Redesigning a minibinder against Ribonuclease 3

The target is Ribonuclease 3 from Acholeplasmataceae, and the binder is an 86-residue minibinder.

Target sequence: MKINELFKKIGIEPKNVDLYLQALTHSSYAHENKTNDYERLEFLGDAVIQIIISTYMFKNDDWDQGTLTKKRAQAVREEALFLFADKIDLASYMLLGNGEQDAKQSMIADAYEALYAAIYLDLGIEKCFEVFERITLPYLPLVENLKDYKTKLQELIQVERKSLFYKTYRTGGPSHRPIFKSEVLLEGEIILGSGTGHSTKEAEQNAAKEALSKVVEDDQND
Starting binder sequence: MNFEDMTEEEYEEFIEFFKNEENRELVKKIIDKLNPEEILKFFEFFIVLLAFAKKIGNEEDYELLEELAFYAIVKYVEKLEEEENQ

Modelled complex:
């Protein structure tokens, strides 16, 4: 079975293969084949992987509660989970319905969380730590290269004790691929930047990205 | 504990208890005195609550429960390391 290649990659000997098949099953496939999908596992997996990463950071970094909370949030965001999943080619093992040609980034991130839930339920938390060290930890440093423009902009503007507001709205696109526009405003009045995306979050990040490029350029004119 | 067996009523009773800071501190003190196997059972219980809080979208409950789960797993690891050093 193709899934046995995944088990070798992540370094486990499964007791209940069906848990892992469920973790890799998108709702489109589950509906067509009357099986369980990863949705029920992803919430458990979110909790498991977040705590594992937090435990690692606690043991290996100087920390305070606020800093640790921010580092945990960055490491478990969708882009980070997708990065980790890509390193093991997780998408190639996913079960999609006939109407789904390719897994989206969000589906792959959700499946990665569900995979940890399956490991937890099947083999326990100690095995989850072992798998983490094998397939997640080596790539944790790359998370810092992922851009979180909203956070960076907020930190920069907060030095001046000013506020930001994101005005985000749908501008078009079909219901299954909407297009959003976001404008980030300084103190509700001055547009610092704008952006678009296929989600409100993506549009807001792109608006913040544009705003940051302008602010950084002004600082460098000295 | 099987995360699929918890009812909304059971969840609300547990979260009401943990919303009280004195109760959270008491639970942490209890965990401090437990052996690793007992701590792991508390961790498993908190993970089930976290999954439920995430499912219903209650971010405040989630953050509160995350603190408890984190405390438990950190203590679990610390006590395992103490046993290895003996």

All structures here are modelled, and each change in binding reflects how a structure prediction model scores that variant's interface; nothing was measured.

1. Against the target, the F43Y+E44Q+L50S+F70I mutant is predicted to perform worse than the best design so far, which here is the starting design. In that design, F43 and L50 on helix 3 pack against the target's I51, I125 and A47, F70 on helix 4 packs against the target's S54 and F58, and E44 only grazes the target's Y120. The model cannot place the mutant with confidence, so its new contacts can't be read. Putting polar groups at 43 and 50, against a largely greasy surface, may be part of the problem, but the four mutations are not separated. The starting design stays.

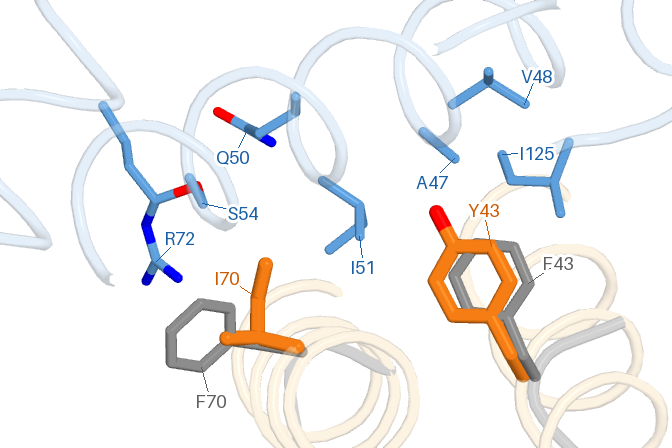
F43Y and F70I laid onto the earlier design's pose, old side chains gray, new ones orange and target residues blue, including I51, S54 and I125. In every panel, a dashed line is a polar contact in that particular model; the text follows the consensus of the predictions, so the two can differ.

2. The binding call for F43M against the target is a predicted gain. M43 still packs on the target's I51 but gives up I125. The binder also shifts: L40 now reaches the target's E126, and E44 packs on Y120 and I125, while I47 loses L44, L50 loses A47 and Y62 loses its hydrogen bond to D46. Methionine is nonpolar and flexible, which probably suits this greasy patch while letting the neighbors resettle. F43M is carried forward.

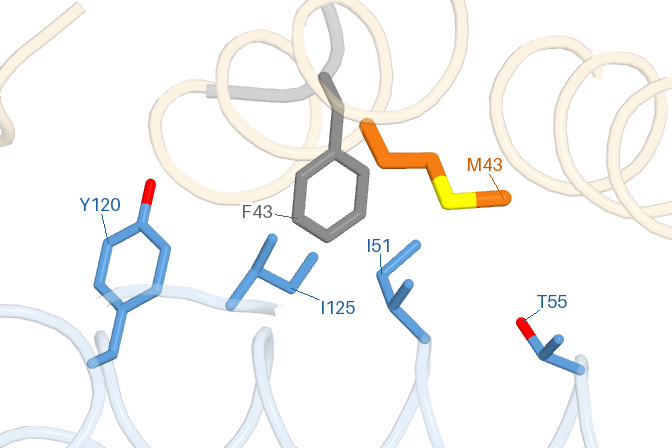
F43M on helix 3, with the target's I51, T55, Y120 and I125.

3. The likely effect of E66S is that binding gets neither stronger nor weaker, according to the model. E66, on helix 4, forms a salt bridge with the target's R72 in the best design so far; the shorter, uncharged S66 holds no steady contact. Y62 regains its hydrogen bond to the target's D46, which may offset the lost charge pair. The mutation is not kept.

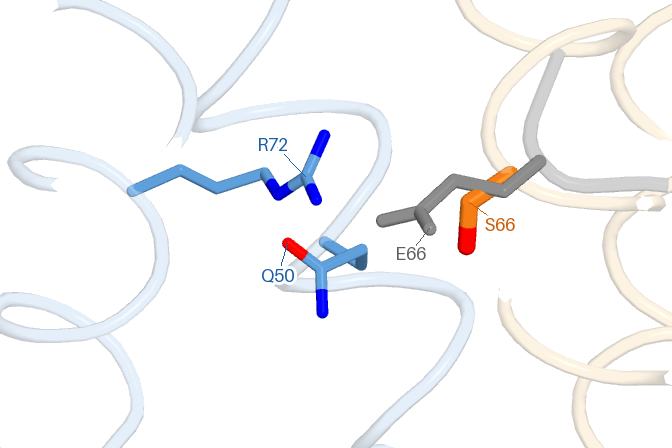
E66S on helix 4, with the target's Q50 and R72.

4. Swap in K55E+F70H and the binder is predicted to end up a stronger one. On helix 3, K55 packs on the target's F43; E55 keeps that contact and adds packing and a salt bridge with the target's R40. On helix 4, F70 packs on the target's Q65 and L68, whereas H70 merely brushes R72. F3 also gains packing on R40, and E44 a hydrogen bond to Y120. An acid facing an arginine is a sensible source of the gain, though the two mutations were made together. Both are carried forward.

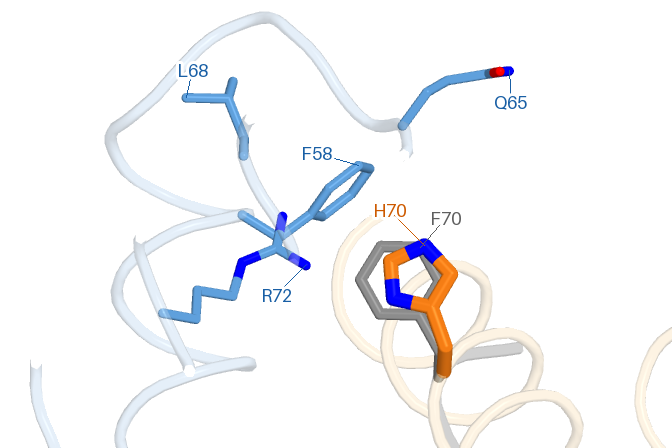
F70H on helix 4, with the target's F58, Q65, L68 and R72.

5. I47S seems to diminish affinity, and by a wide margin in the prediction. I47 sits on helix 3 and packs on the target's A47, V48 and I51. With serine there, the model finds no pose it trusts. Since this is the only mutation, the loss belongs to it: a small polar side chain likely can't replace the greasy bulk that isoleucine buries here. The best design so far keeps I47.

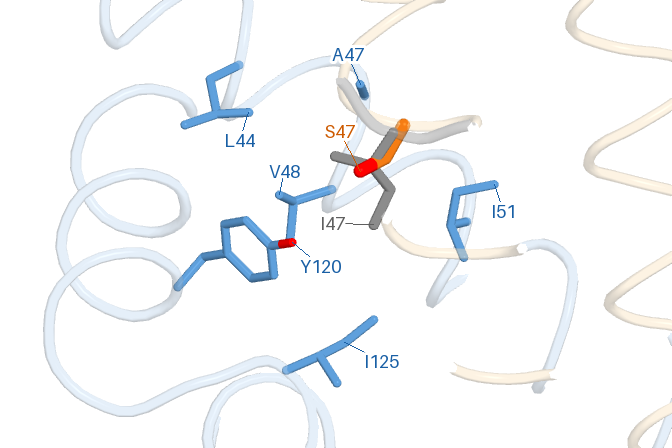
I47S laid onto the earlier design's pose, with target residues including A47, V48, I51 and Y120.

6. Against the target, the E66D+E67S+L80E mutant is predicted to perform better than the best design so far. All three positions are on helix 4. E66 had only a glancing contact with the target's Q50, while D66 forms a salt bridge with R72. S67 grazes the target's Q65, where E67 touched nothing steadily, and position 80 has no steady contact before or after. The new charge pair may help, but losing a similar one in trial 3 cost nothing, so the source of the gain stays open. All three mutations are carried forward.

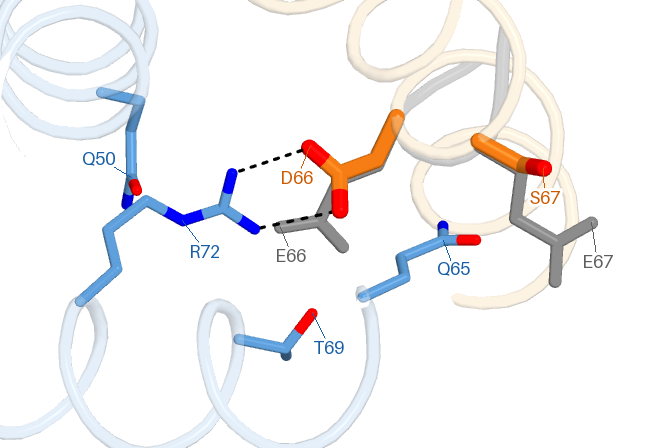
E66D and E67S on helix 4, with the target's Q50, Q65, T69 and R72.

7. The binding call for E44I+E55D+I73N+V77F against the target is a large predicted loss. Before the change, E44 hydrogen-bonds to the target's Y120, E55 pairs with R40, I73 packs on I51, S54 and T55, and V77 packs on F58 and K59. Afterward the model has no reliable placement for the binder. Asparagine at 73 puts a polar group where a greasy one was buried, a plausible contributor, but the four mutations can't be told apart. None is kept.

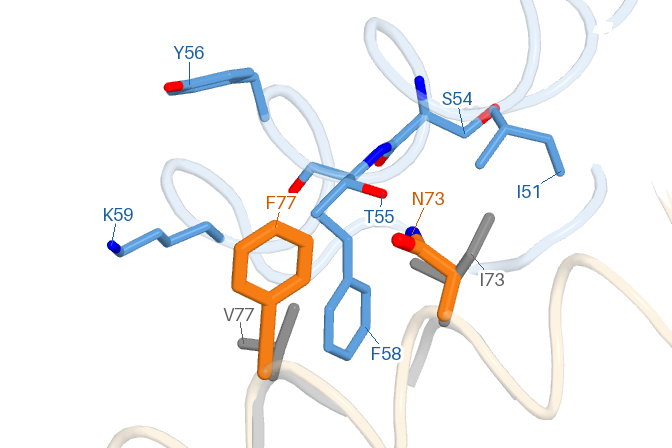
I73N and V77F laid onto the earlier design's pose, with target residues including I51, S54, T55, F58 and K59.

8. The likely effect of M1D+N23G is that binding gets weaker, by the model's estimate. M1 lies in the N-terminal loop and N23 on helix 2, and neither touches the target steadily before or after. I47 even gains packing on the target's Y120. The contacts do not explain this result, and the best design so far is unchanged.

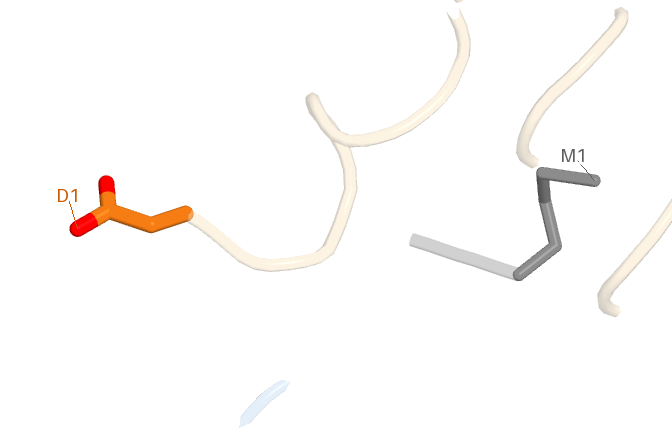
M1D in the N-terminal loop, with the old binder laid onto the new pose and no target residue close enough to draw.

9. Swap in M1D+K41G and the binder is expected to end up a weaker one. K41 is on helix 3 and, like M1, makes no steady contact with the target in either form. The one visible change is that F3 stops packing on the target's R40. M1D is common to this trial and the last, which makes it a suspect, though neither trial tests it alone. The pair is dropped.

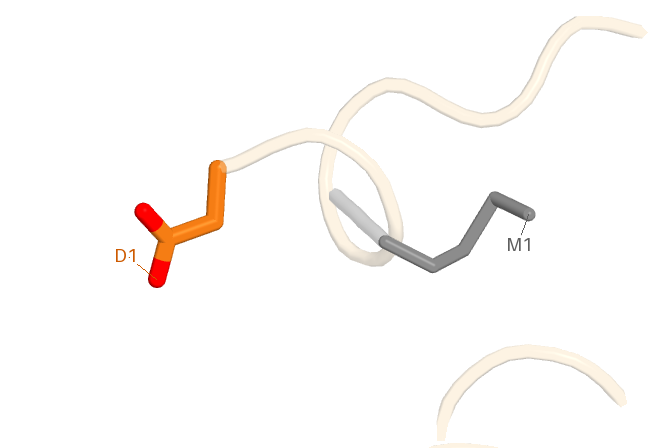
M1D in the N-terminal loop, with the old binder laid onto the new pose and no target residue close enough to draw.

10. E4K+E55R+S67E+H70L seems to diminish affinity in the model. E4, in the N-terminal loop, and E55 each pair with the target's R40; K4 has no steady contact, and R55 keeps only its packing on the target's F43. F3 also leaves R40. E67 still just grazes Q65, and L70 adds L68 to the Q65 contact H70 already had. Replacing two acids with bases beside an arginine probably costs more than the extra packing returns. The best design so far stands.

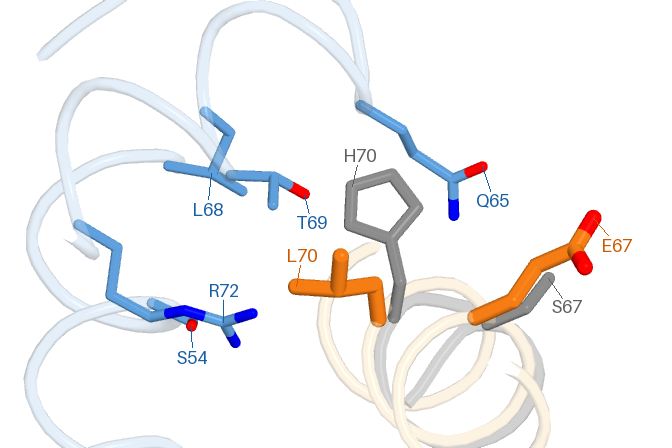
S67E and H70L on helix 4, with target residues including Q65, L68 and R72.

11. Against the target, the K54S+I73V mutant is predicted to perform much worse than the best design so far. K54, on helix 3, packs on the target's F43 and forms a salt bridge with D46; S54 barely reaches either. V73 keeps all the contacts I73 made, with I51, S54 and T55. That points toward the lost lysine charge, although valine is also slightly smaller and the two were not tested separately. Neither mutation is kept.

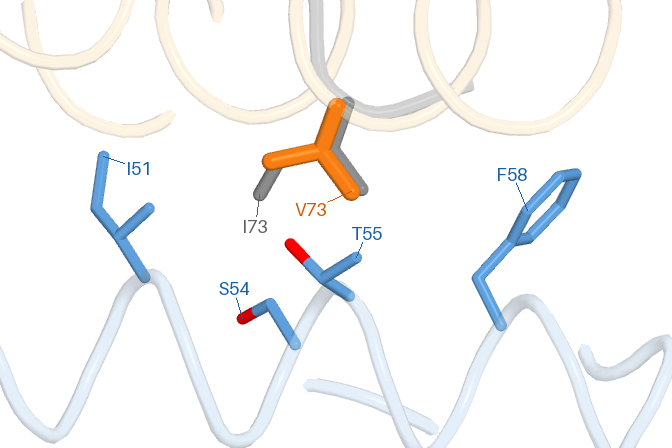
I73V on helix 4, with the target's I51, S54, T55 and F58.

12. The binding call for L40A+A69V against the target is again a large predicted loss. L40, on helix 3, packs on the target's I125 and E126, and A69, on helix 4, lightly touches I51. The model can't settle the mutant into a dependable pose. Alanine is too small to fill leucine's place, a likely cause, but added bulk at 69 could also contribute. Both are discarded.

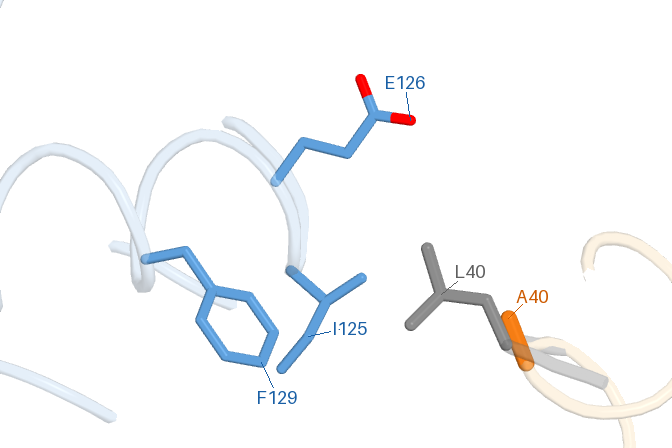
L40A on helix 3, with the target's I125, E126 and F129.

13. The likely effect of L34S+Y62A+H70F+E84A is that binding gets stronger, as modelled. H70 packs only on the target's Q65, while F70 packs on F58, D64, Q65 and L68. Y62 had a faint contact with D46 and Q50 that A62 gives up, and positions 34 and 84 touch nothing steadily. Elsewhere, I47 gains Y120, K54 trades F43 for D46 and A47, and E44 loses its hydrogen bond to Y120. The large aromatic ring at 70 is the clearest new contact, though it did not come alone. All four mutations are carried forward.

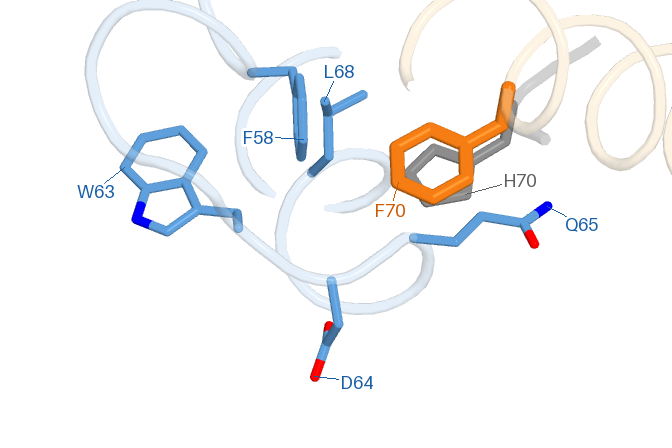
H70F on helix 4, with the target's F58, W63, D64, Q65 and L68.

14. Swap in V27I+P36A+K41G and the binder is predicted to bind just like the best design so far. V27 is on helix 2, and P36 and K41 are on helix 3; none has a steady target contact in either form. E44 regains its hydrogen bond to Y120 and E80 pairs with the target's K59, while I47 loses Y120. These shifts seem to balance out. The mutations are not adopted.

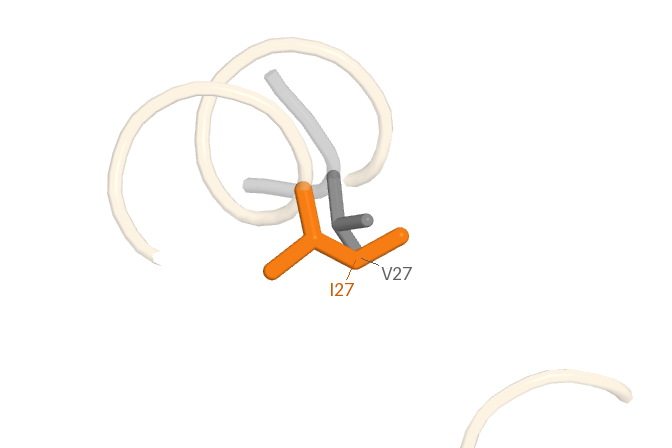
V27I on helix 2, with no target residue close enough to draw.

15. K41G+K79A seems to leave affinity intact, again as a prediction. K41 on helix 3 and K79 on helix 4 have no steady contact with the target, and neither do their replacements. E44 again picks up its hydrogen bond to Y120, with no predicted benefit. The best design so far is kept.

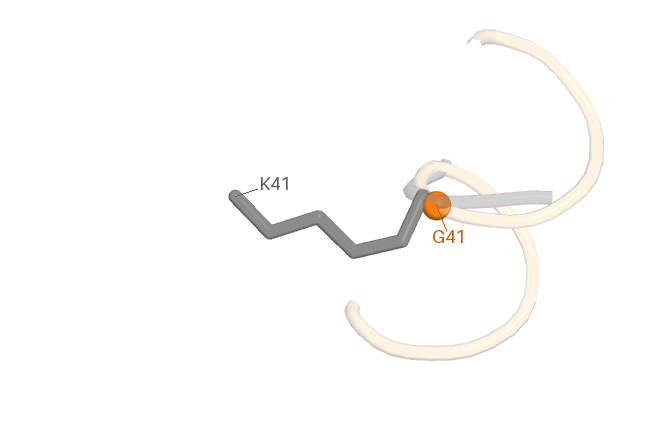
K41G on helix 3, with no target residue close enough to draw.

The overall best is therefore the trial 13 mutant, predicted to bind far better than the starting design. It differs from the start by L34S, F43M, K55E, Y62A, E66D, E67S, L80E and E84A; position 70 is back to its original phenylalanine.

Final binder sequence: MNFEDMTEEEYEEFIEFFKNEENRELVKKIIDKSNPEEILKFMEFFIVLLAFAKEIGNEEDAELLDSLAFYAIVKYVEKEEEEANQ

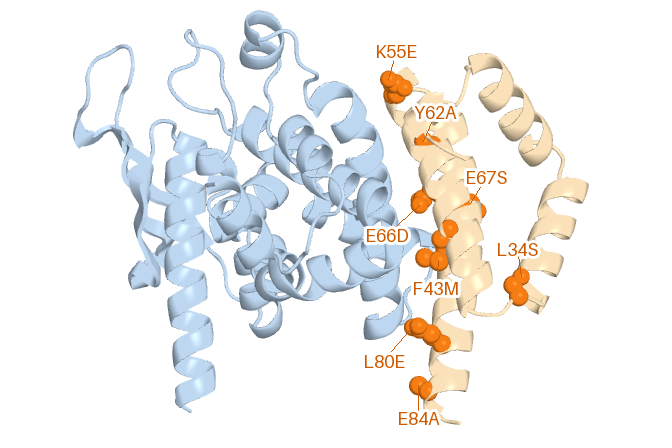
The whole final complex, target pale blue and binder pale orange, with side chains that differ from the start as orange spheres.

What this target wants from a binder, as far as the predictions favor it, is a greasy face on helices 3 and 4 with well-placed charges around it. I47 is the firmest lesson: it should stay large and nonpolar against the target's A47, V48 and I51. Position 43 does better with methionine than with phenylalanine. L40 and I73 also look best kept greasy, and F70 makes the broadest contact around F58 and L68, though these were only tested alongside other mutations.

Charge should complement the target. Acids at 4 and 55 suit R40, and a lysine at 54 suits D46, again with the doubt that comes from combined mutations. An acid at 66 can pair with R72, but serine there was tolerated in an earlier design. The E44 hydrogen bond to Y120 comes and goes without tracking the predictions.

What to avoid is polar substitution in the greasy face and basic residues facing R40. M1D is best avoided too, since it appears in two weaker mutants, though no contact explains why. K41G looks neutral in the final design, so positions away from the target seem to offer some freedom but little gain.